Researcher: The target is an outer membrane protein, with this sequence: MSIRNVICVMVANNNFGFVEGAEYKMDLKTRCIIKGEEEWRAVVEDRGNIYIYSSDTMKTIAVFEFK

The starting binder is a nanobody: QVQLQESGGGLVQAGGSLRLSCAASGNTISKYIVGWYRQAPGKERELVASIAFTGSTNYADSVKGRFTISRDNAKNTVYLQMNSLKPEDTAVYYCAAEPLGPVRRGADGLPADDYWGQGTQVTVSS

Structure prediction before any mutation:
């Protein structure tokens, strides 16, 4: 099964539409978090936290955990 | 924007080792998530290992403890050290540079914006 639920646990930059506390789906094959019609490349870090970074600044946009 | 060239493949006996290289030009490899993928005949391409720009690594269960991904920023190169090779590791190995940020999918359902090398054959004989 390649799709898992994740929960947004922190939003560092609210300009991209991620919502703290909201649930999202993650495609484990492509390592992307699905947000509406968009998919965002995510990085799974130590301890299983999942990060989305800005391509412009390389800084964290939002953080997620597996449910 | 980035061009990738794999090298280091070849024929090796089971239990042996190989080190694959993915040399990047045209952009800095550390701006991407870099993945090594493999595809055996008649099978889907599968992720083997990846290294994020942060240095964080991930591995497929089938290669954990045997393969190590690493990055040398000065040489703009990502490596896959492959130890304790098995015949089941036989495949064409590809490196991919995966941009951060939003992705679009191509007609095949896979991210369309990734940059791929041409691949290098690894053959493990018993």
């Amino acid at each position: 099964m390649s799709i898992r639920n994740v929960i947004c646990v922190m939003v560092a930059n609210n300009n991209f539409g991620f919502v703290e506390g909201a649930e999202y789906k993650m495609d484990l094959k492509t390592r992307c978090i699905i947000k509406g019609e968009e998919e965002w490349r995510a990085v799974v870090e130590d301890r299983g936290n999942i990060y989305i970074y800005s391509s412009d600044t390389m800084k964290t946009i939002a953080v997620f955990e597996f449910k | 924007q980035v061009q990738l060239q794999e090298s280091g493949g070849g024929l090796v006996q089971a239990g042996g080792s190989l080190r694959l290289s993915c040399a990047a030009s045209g952009n800095t490899i550390s701006k991407y998530i870099v993945g090594w993928y493999r595809q055996a005949p008649g099978k889907e391409r599968e992720l083997v290992a990846s290294i994020a720009f942060t240095g964080s690594t991930n591995y497929a269960d089938s290669v954990k403890g045997r393969f190590t991904i690493s990055r040398d920023n000065a040489k703009n190169t990502v490596y896959l050290q492959m130890n304790s090779l098995k015949p089941e590791d036989t495949a064409v190995y590809y490196c991919a540079a995966e941009p951060l940020g939003p992705v679009r999918r191509g007609a095949d359902g896979l991210p369309a914006d990734d940059y791929w090398g041409q691949g290098t054959q690894v053959t493990v004989s018993s």

How does it sit?

Modeller: Numbering runs sequentially along each chain, not by an antibody scheme. The binder's CDR3 loop pairs its backbone with target Glu39 and Arg41, while its Glu98 and Asp114 form salt bridges to that arginine. In CDR2, Phe53 rests against target Tyr53 and Met58. These structures, and every effect on binding, come from computation rather than experiment.

Researcher: What does Asn58Phe do in the binder's CDR2?

Modeller: Predicted binding is about the same, so the starting sequence remains the working design. Asparagine's hydrogen bond to the backbone of target Val44 gives way to glancing contacts with Val44 and Asp46. Binder Thr54 also loses its bond to target Glu45, at no evident net cost.

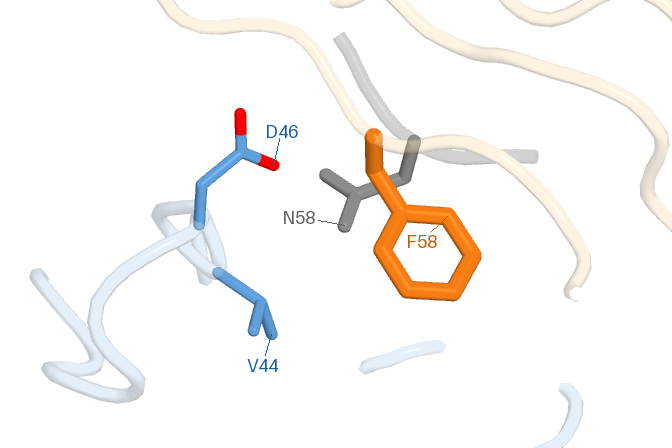
Asn58Phe beside target Val44 and Asp46, with the old side chain gray, the new one orange and target residues blue. These views use one predicted model apiece and draw its polar contacts as dashes; the text goes by what most predictions agree on, which may be fewer bonds.

Researcher: And Leu100Val, in CDR3?

Modeller: This candidate is predicted to bind much more tightly and becomes the working design. Valine keeps leucine's contacts with target Ser55 and Met58 and adds Tyr53, while binder Lys31 now reaches Met58 too. The shorter, branched side chain probably fits more snugly, outweighing CDR3's lost contacts with target Asp27 and Thr30.

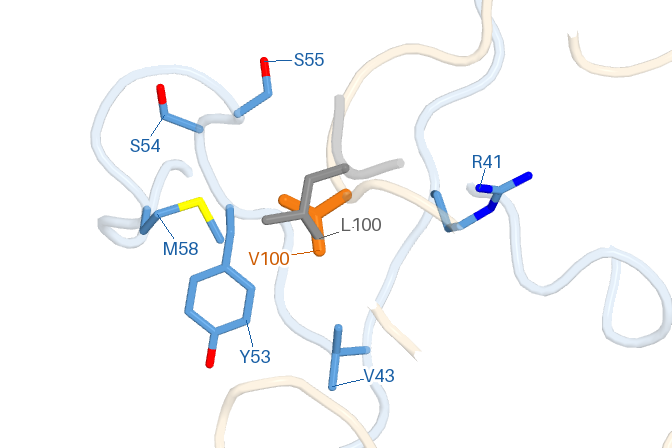
Leu100Val among target Tyr53, Ser55 and Met58.

Researcher: How about Phe53Ala in CDR2?

Modeller: Predicted binding is much weaker. The ring lies against target Tyr53 and Met58, whereas alanine only grazes Met58. Binder Val100 also loses target Tyr53, suggesting that these side chains support one another as a hydrophobic cluster.

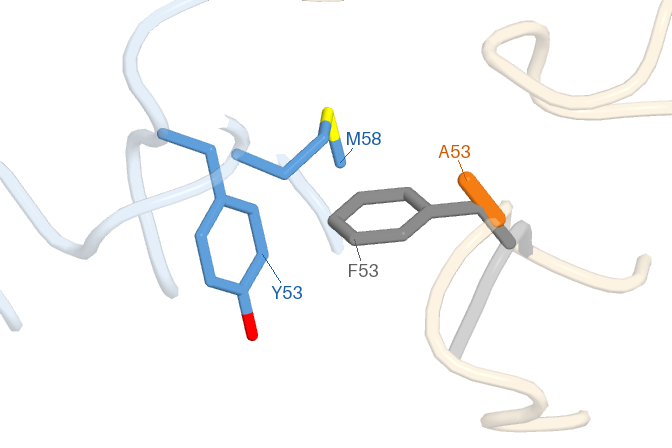
Phe53Ala beside target Tyr53 and Met58.

Researcher: What about Phe53Trp?

Modeller: It is predicted to impair binding greatly, so phenylalanine stays. Tryptophan meets the same target residues, Tyr53 and Met58, so the contacts don't explain the loss. Its larger ring may fit less comfortably.

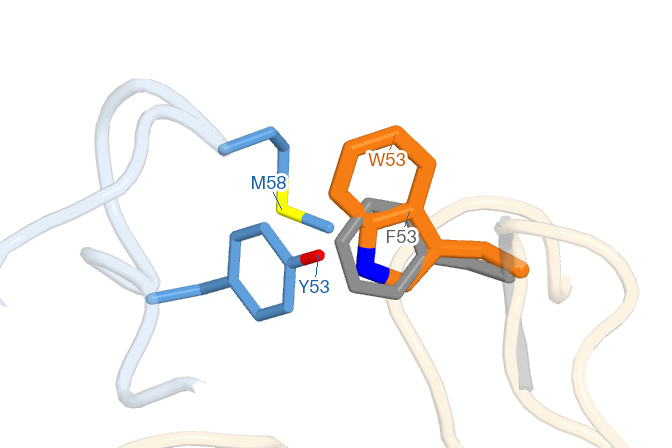
Phe53Trp beside target Tyr53 and Met58.

Researcher: What happens with Glu98Asp/Asp114Thr in CDR3?

Modeller: The pair is predicted to bind much more weakly. Shortening residue 98 moves its salt bridge from target Arg31 to Arg41. Neutral Thr114 cannot keep aspartate's bridge to target Arg41, although binder Asp113 forms one. Poorer charge pairing is plausible, but neither mutation can be singled out.

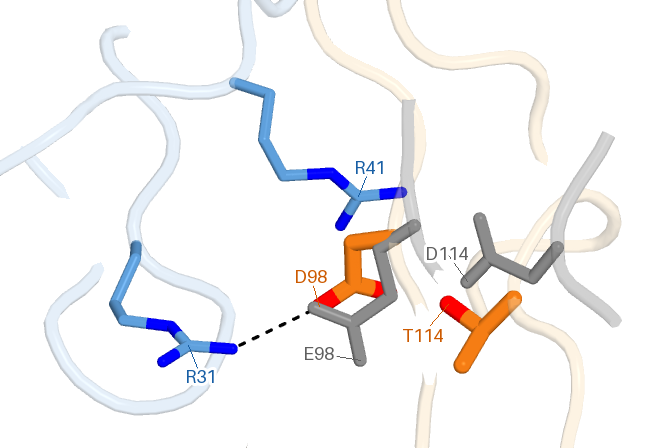
Glu98Asp/Asp114Thr with target Arg31 and Arg41.

Researcher: And Val100Glu, in the same loop?

Modeller: Predicted binding is far weaker, and valine stays. It nestles among target Tyr53, Ser55 and Met58, while the glutamate candidate cannot be placed reliably. Burying a charge in that largely nonpolar patch would probably be costly.

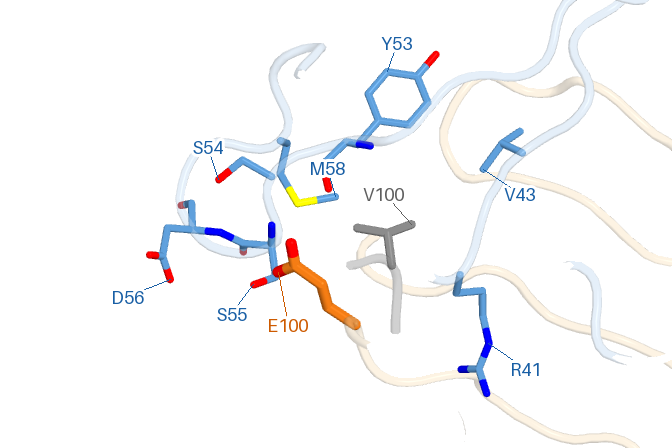
Val100Glu laid onto the earlier design's pose, near target Tyr53, Ser55 and Met58.

Researcher: Back in CDR2, what does Asn58Val do?

Modeller: It leaves predicted binding essentially unchanged and isn't kept. In the working design, asparagine only brushes target Val44, and valine does likewise, so little seems to be at stake.

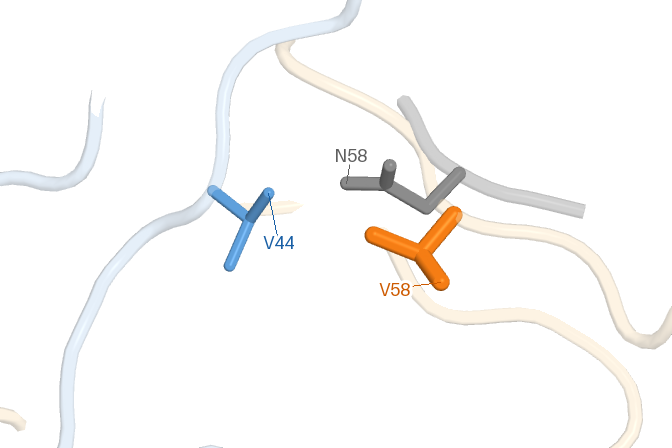
Asn58Val beside target Val44.

Researcher: How does Gly101Val/Pro111Asp fare in CDR3?

Modeller: It is predicted to impair binding severely. Beforehand, Gly101 shares a backbone hydrogen bond with target Arg41, which Pro111 skims. The candidate has no trustworthy pose. A side chain at 101 might crowd the backbone pairing, but the new charge at 111 could also be responsible.

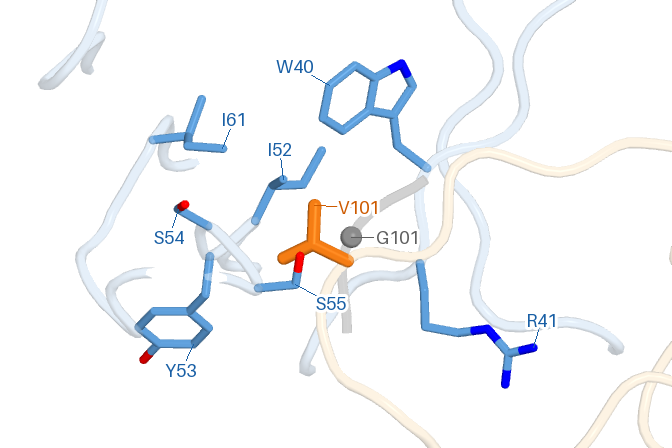
Gly101Val with target Trp40, Arg41 and Tyr53.

Researcher: What about Pro102Arg, also in CDR3?

Modeller: Predicted binding is stronger, and the mutation joins Val100 in the working design. Arginine retains proline's contact with target Trp40 and also lies along target Glu38, forming a salt bridge. That added charge pair likely explains the gain.

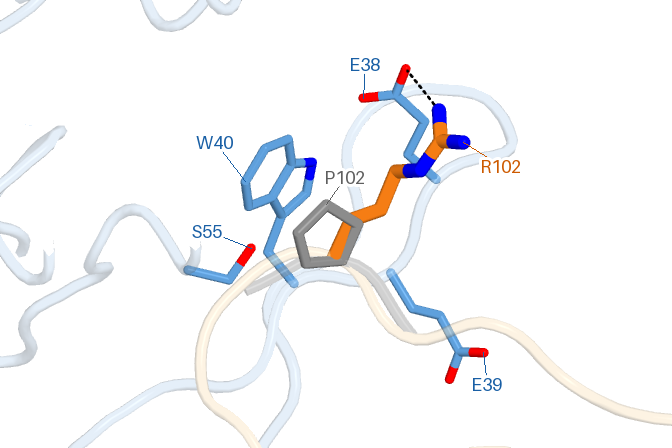
Pro102Arg beside target Glu38 and Trp40.

Researcher: And Arg102Lys/Asp114Phe in that loop?

Modeller: This candidate is predicted to bind much more weakly. Lysine preserves the contacts with target Glu38 and Trp40, salt bridge included. Phe114 leans on target Arg41 without balancing its charge, though binder Asp113 picks up a bridge there. Binder Glu44 loses its bridge to target Lys29, and binder Glu98 its packing against Arg41. Both candidates lacking Asp114 fare poorly, which hints that it matters, but neither isolates it.

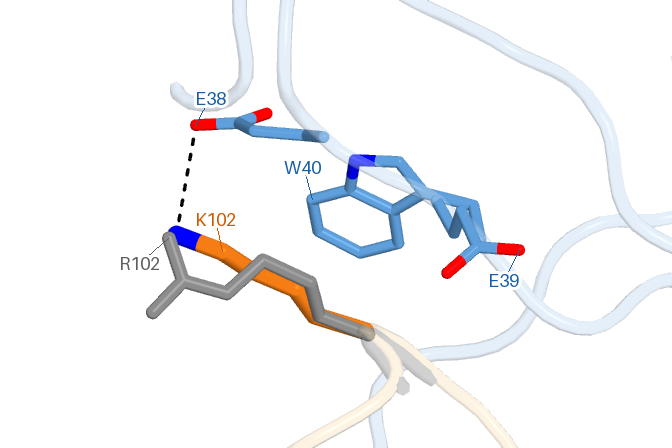
Arg102Lys beside target Glu38, Glu39 and Trp40.

Researcher: What does Ile33Gln do in CDR1?

Modeller: Predicted binding holds about level, so the working design is unchanged. Isoleucine touches target Arg41 and Val43. Glutamine keeps Val43, trades Arg41 for Arg31, and hydrogen-bonds to the target backbone at Ala42 and Val44. The cost of stripping water from its amide may offset those bonds.

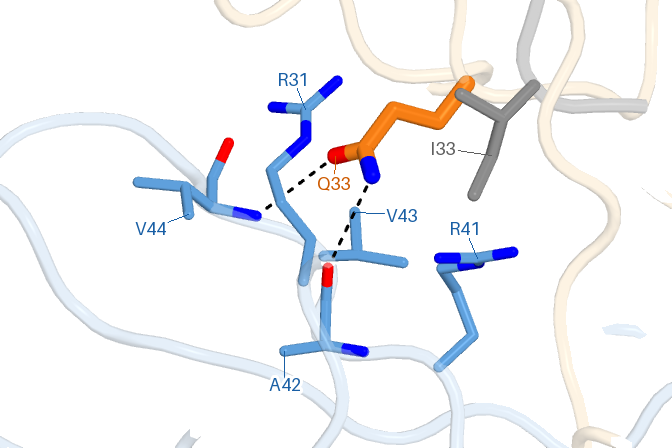
Ile33Gln among target Arg31, Ala42, Val43 and Val44.

Researcher: How about Thr54Ser/Asn58Tyr in CDR2?

Modeller: Together they are predicted to impair binding. Serine, like threonine, hardly reaches target Tyr53, while the new tyrosine makes fuller contact with target Val44 than asparagine does. Other contacts appear too, including one from binder Tyr59's backbone to target Asp46, so the contacts leave the decline unexplained.

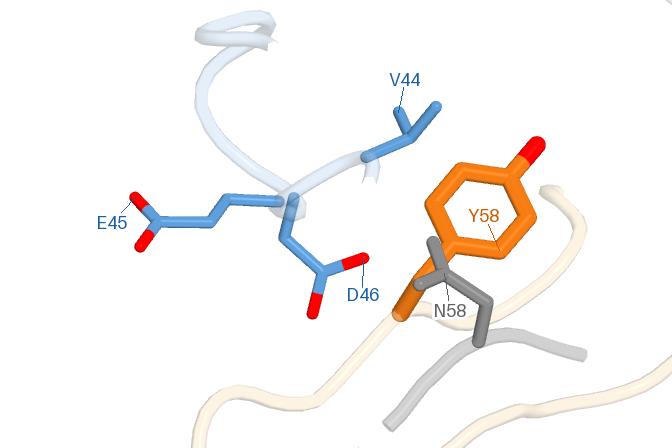
Asn58Tyr near target Val44, Glu45 and Asp46.

Researcher: And Thr54Val by itself?

Modeller: Predicted binding is weaker. Valine swaps threonine's hydroxyl for a methyl and only grazes target Tyr53 and Glu45, while binder Ser56 loses its hydrogen bond to Glu45. That acidic residue may prefer polar neighbours.

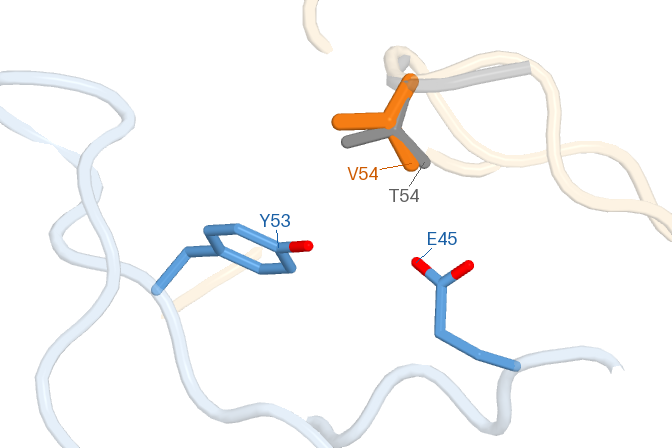
Thr54Val beside target Glu45 and Tyr53.

Researcher: What happens next door with Phe53Leu?

Modeller: The candidate is predicted to bind more weakly. Leucine holds target Tyr53 but lets go of Met58, so it apparently cannot span the patch as the ring does. Elsewhere, a hydrogen bond to target Asp46 appears and the salt bridge to target Lys29 disappears.

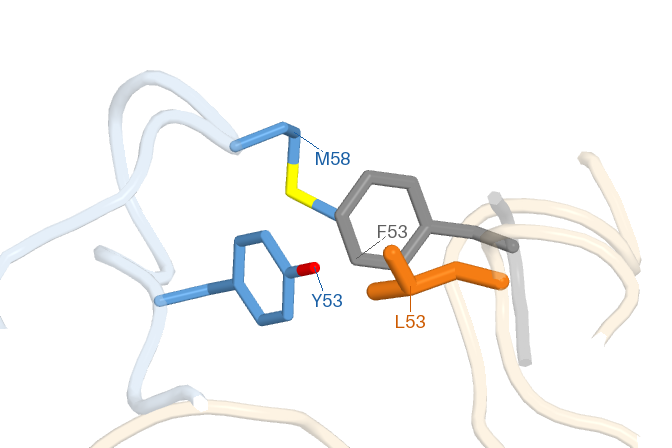
Phe53Leu beside target Tyr53 and Met58.

Researcher: And Phe53Ser/Asn58Ile, both in CDR2?

Modeller: Predicted binding is much weaker. Small, polar serine loses target Tyr53 and scarcely reaches Met58, while Ile58 meets target Arg31 instead of brushing Val44. Binder Ser56 also loses its bond to target Glu45. Given Phe53Ala, the missing ring is the likelier cause, though this pair doesn't separate them.

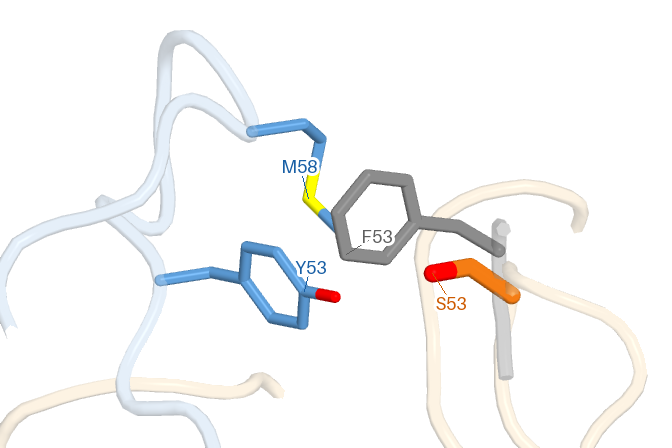
Phe53Ser beside target Tyr53 and Met58.

Researcher: What about Ile33Gln/Pro111Ile, across CDR1 and CDR3?

Modeller: The pair is predicted to improve binding, and both enter the working design. Gln33 again bonds to the backbone of target Ala42 and Val44. Where proline skims target Arg41, Ile111 settles against target Thr30 and Cys32, and binder Arg105 regains its salt bridge to target Asp27. Since Ile33Gln alone makes little difference, isoleucine's added packing probably supplies the gain, by itself or in concert with glutamine.

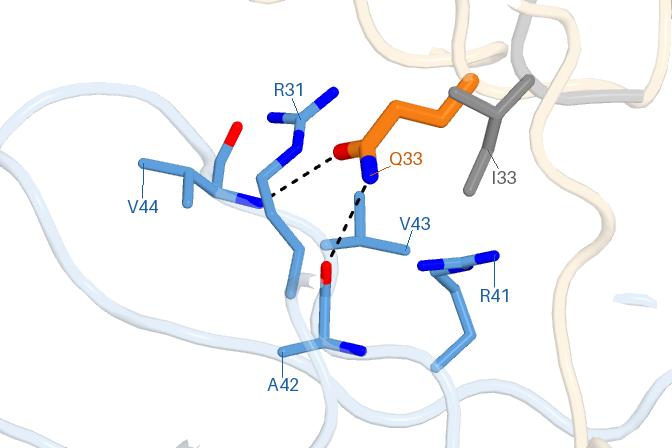
Ile33Gln with target Arg31, Arg41, Ala42, Val43 and Val44.

Researcher: Which design comes out best overall?

Modeller: The one carrying Ile33Gln/Leu100Val/Pro102Arg/Pro111Ile. It is predicted to bind much more tightly than the start, with a confidently modelled interface. Its sequence is: QVQLQESGGGLVQAGGSLRLSCAASGNTISKYQVGWYRQAPGKERELVASIAFTGSTNYADSVKGRFTISRDNAKNTVYLQMNSLKPEDTAVYYCAAEPVGRVRRGADGLIADDYWGQGTQVTVSS

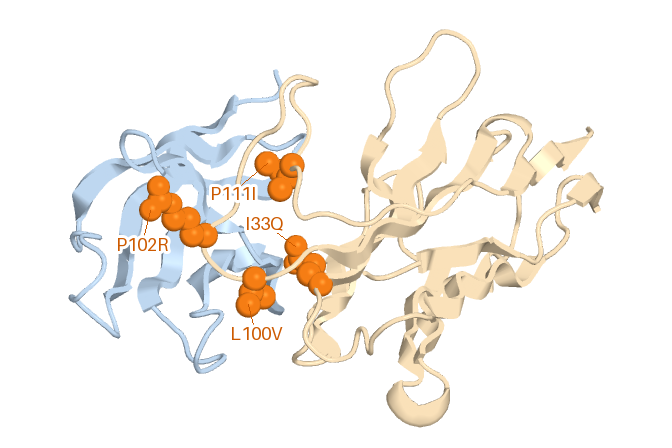
The whole final complex, with the target pale blue, the binder pale orange and side chains that differ from the start as orange spheres.

Researcher: So what does this target want from a binder?

Modeller: The predictions favor closely sized hydrophobic side chains against target Tyr53 and Met58: phenylalanine at binder position 53 and valine at 100. They also favor matched charges, with binder Arg102 facing target Glu38, binder Arg105 facing target Asp27 and Glu39, and binder Glu98 and Asp114 serving the target's Arg31 and Arg41 patch. Binder Gly101 and Val103 pair with the target's backbone, and Ile111, alongside Gln33, adds packing at target Thr30 and Cys32.

They disfavor shrinking or enlarging binder Phe53, putting glutamate at 100, or replacing Thr54 with valine. Changing binder Glu98, Gly101 or Asp114 looks risky, though that evidence comes only from paired mutations. Binder position 58 tolerates phenylalanine or valine, with no predicted gain.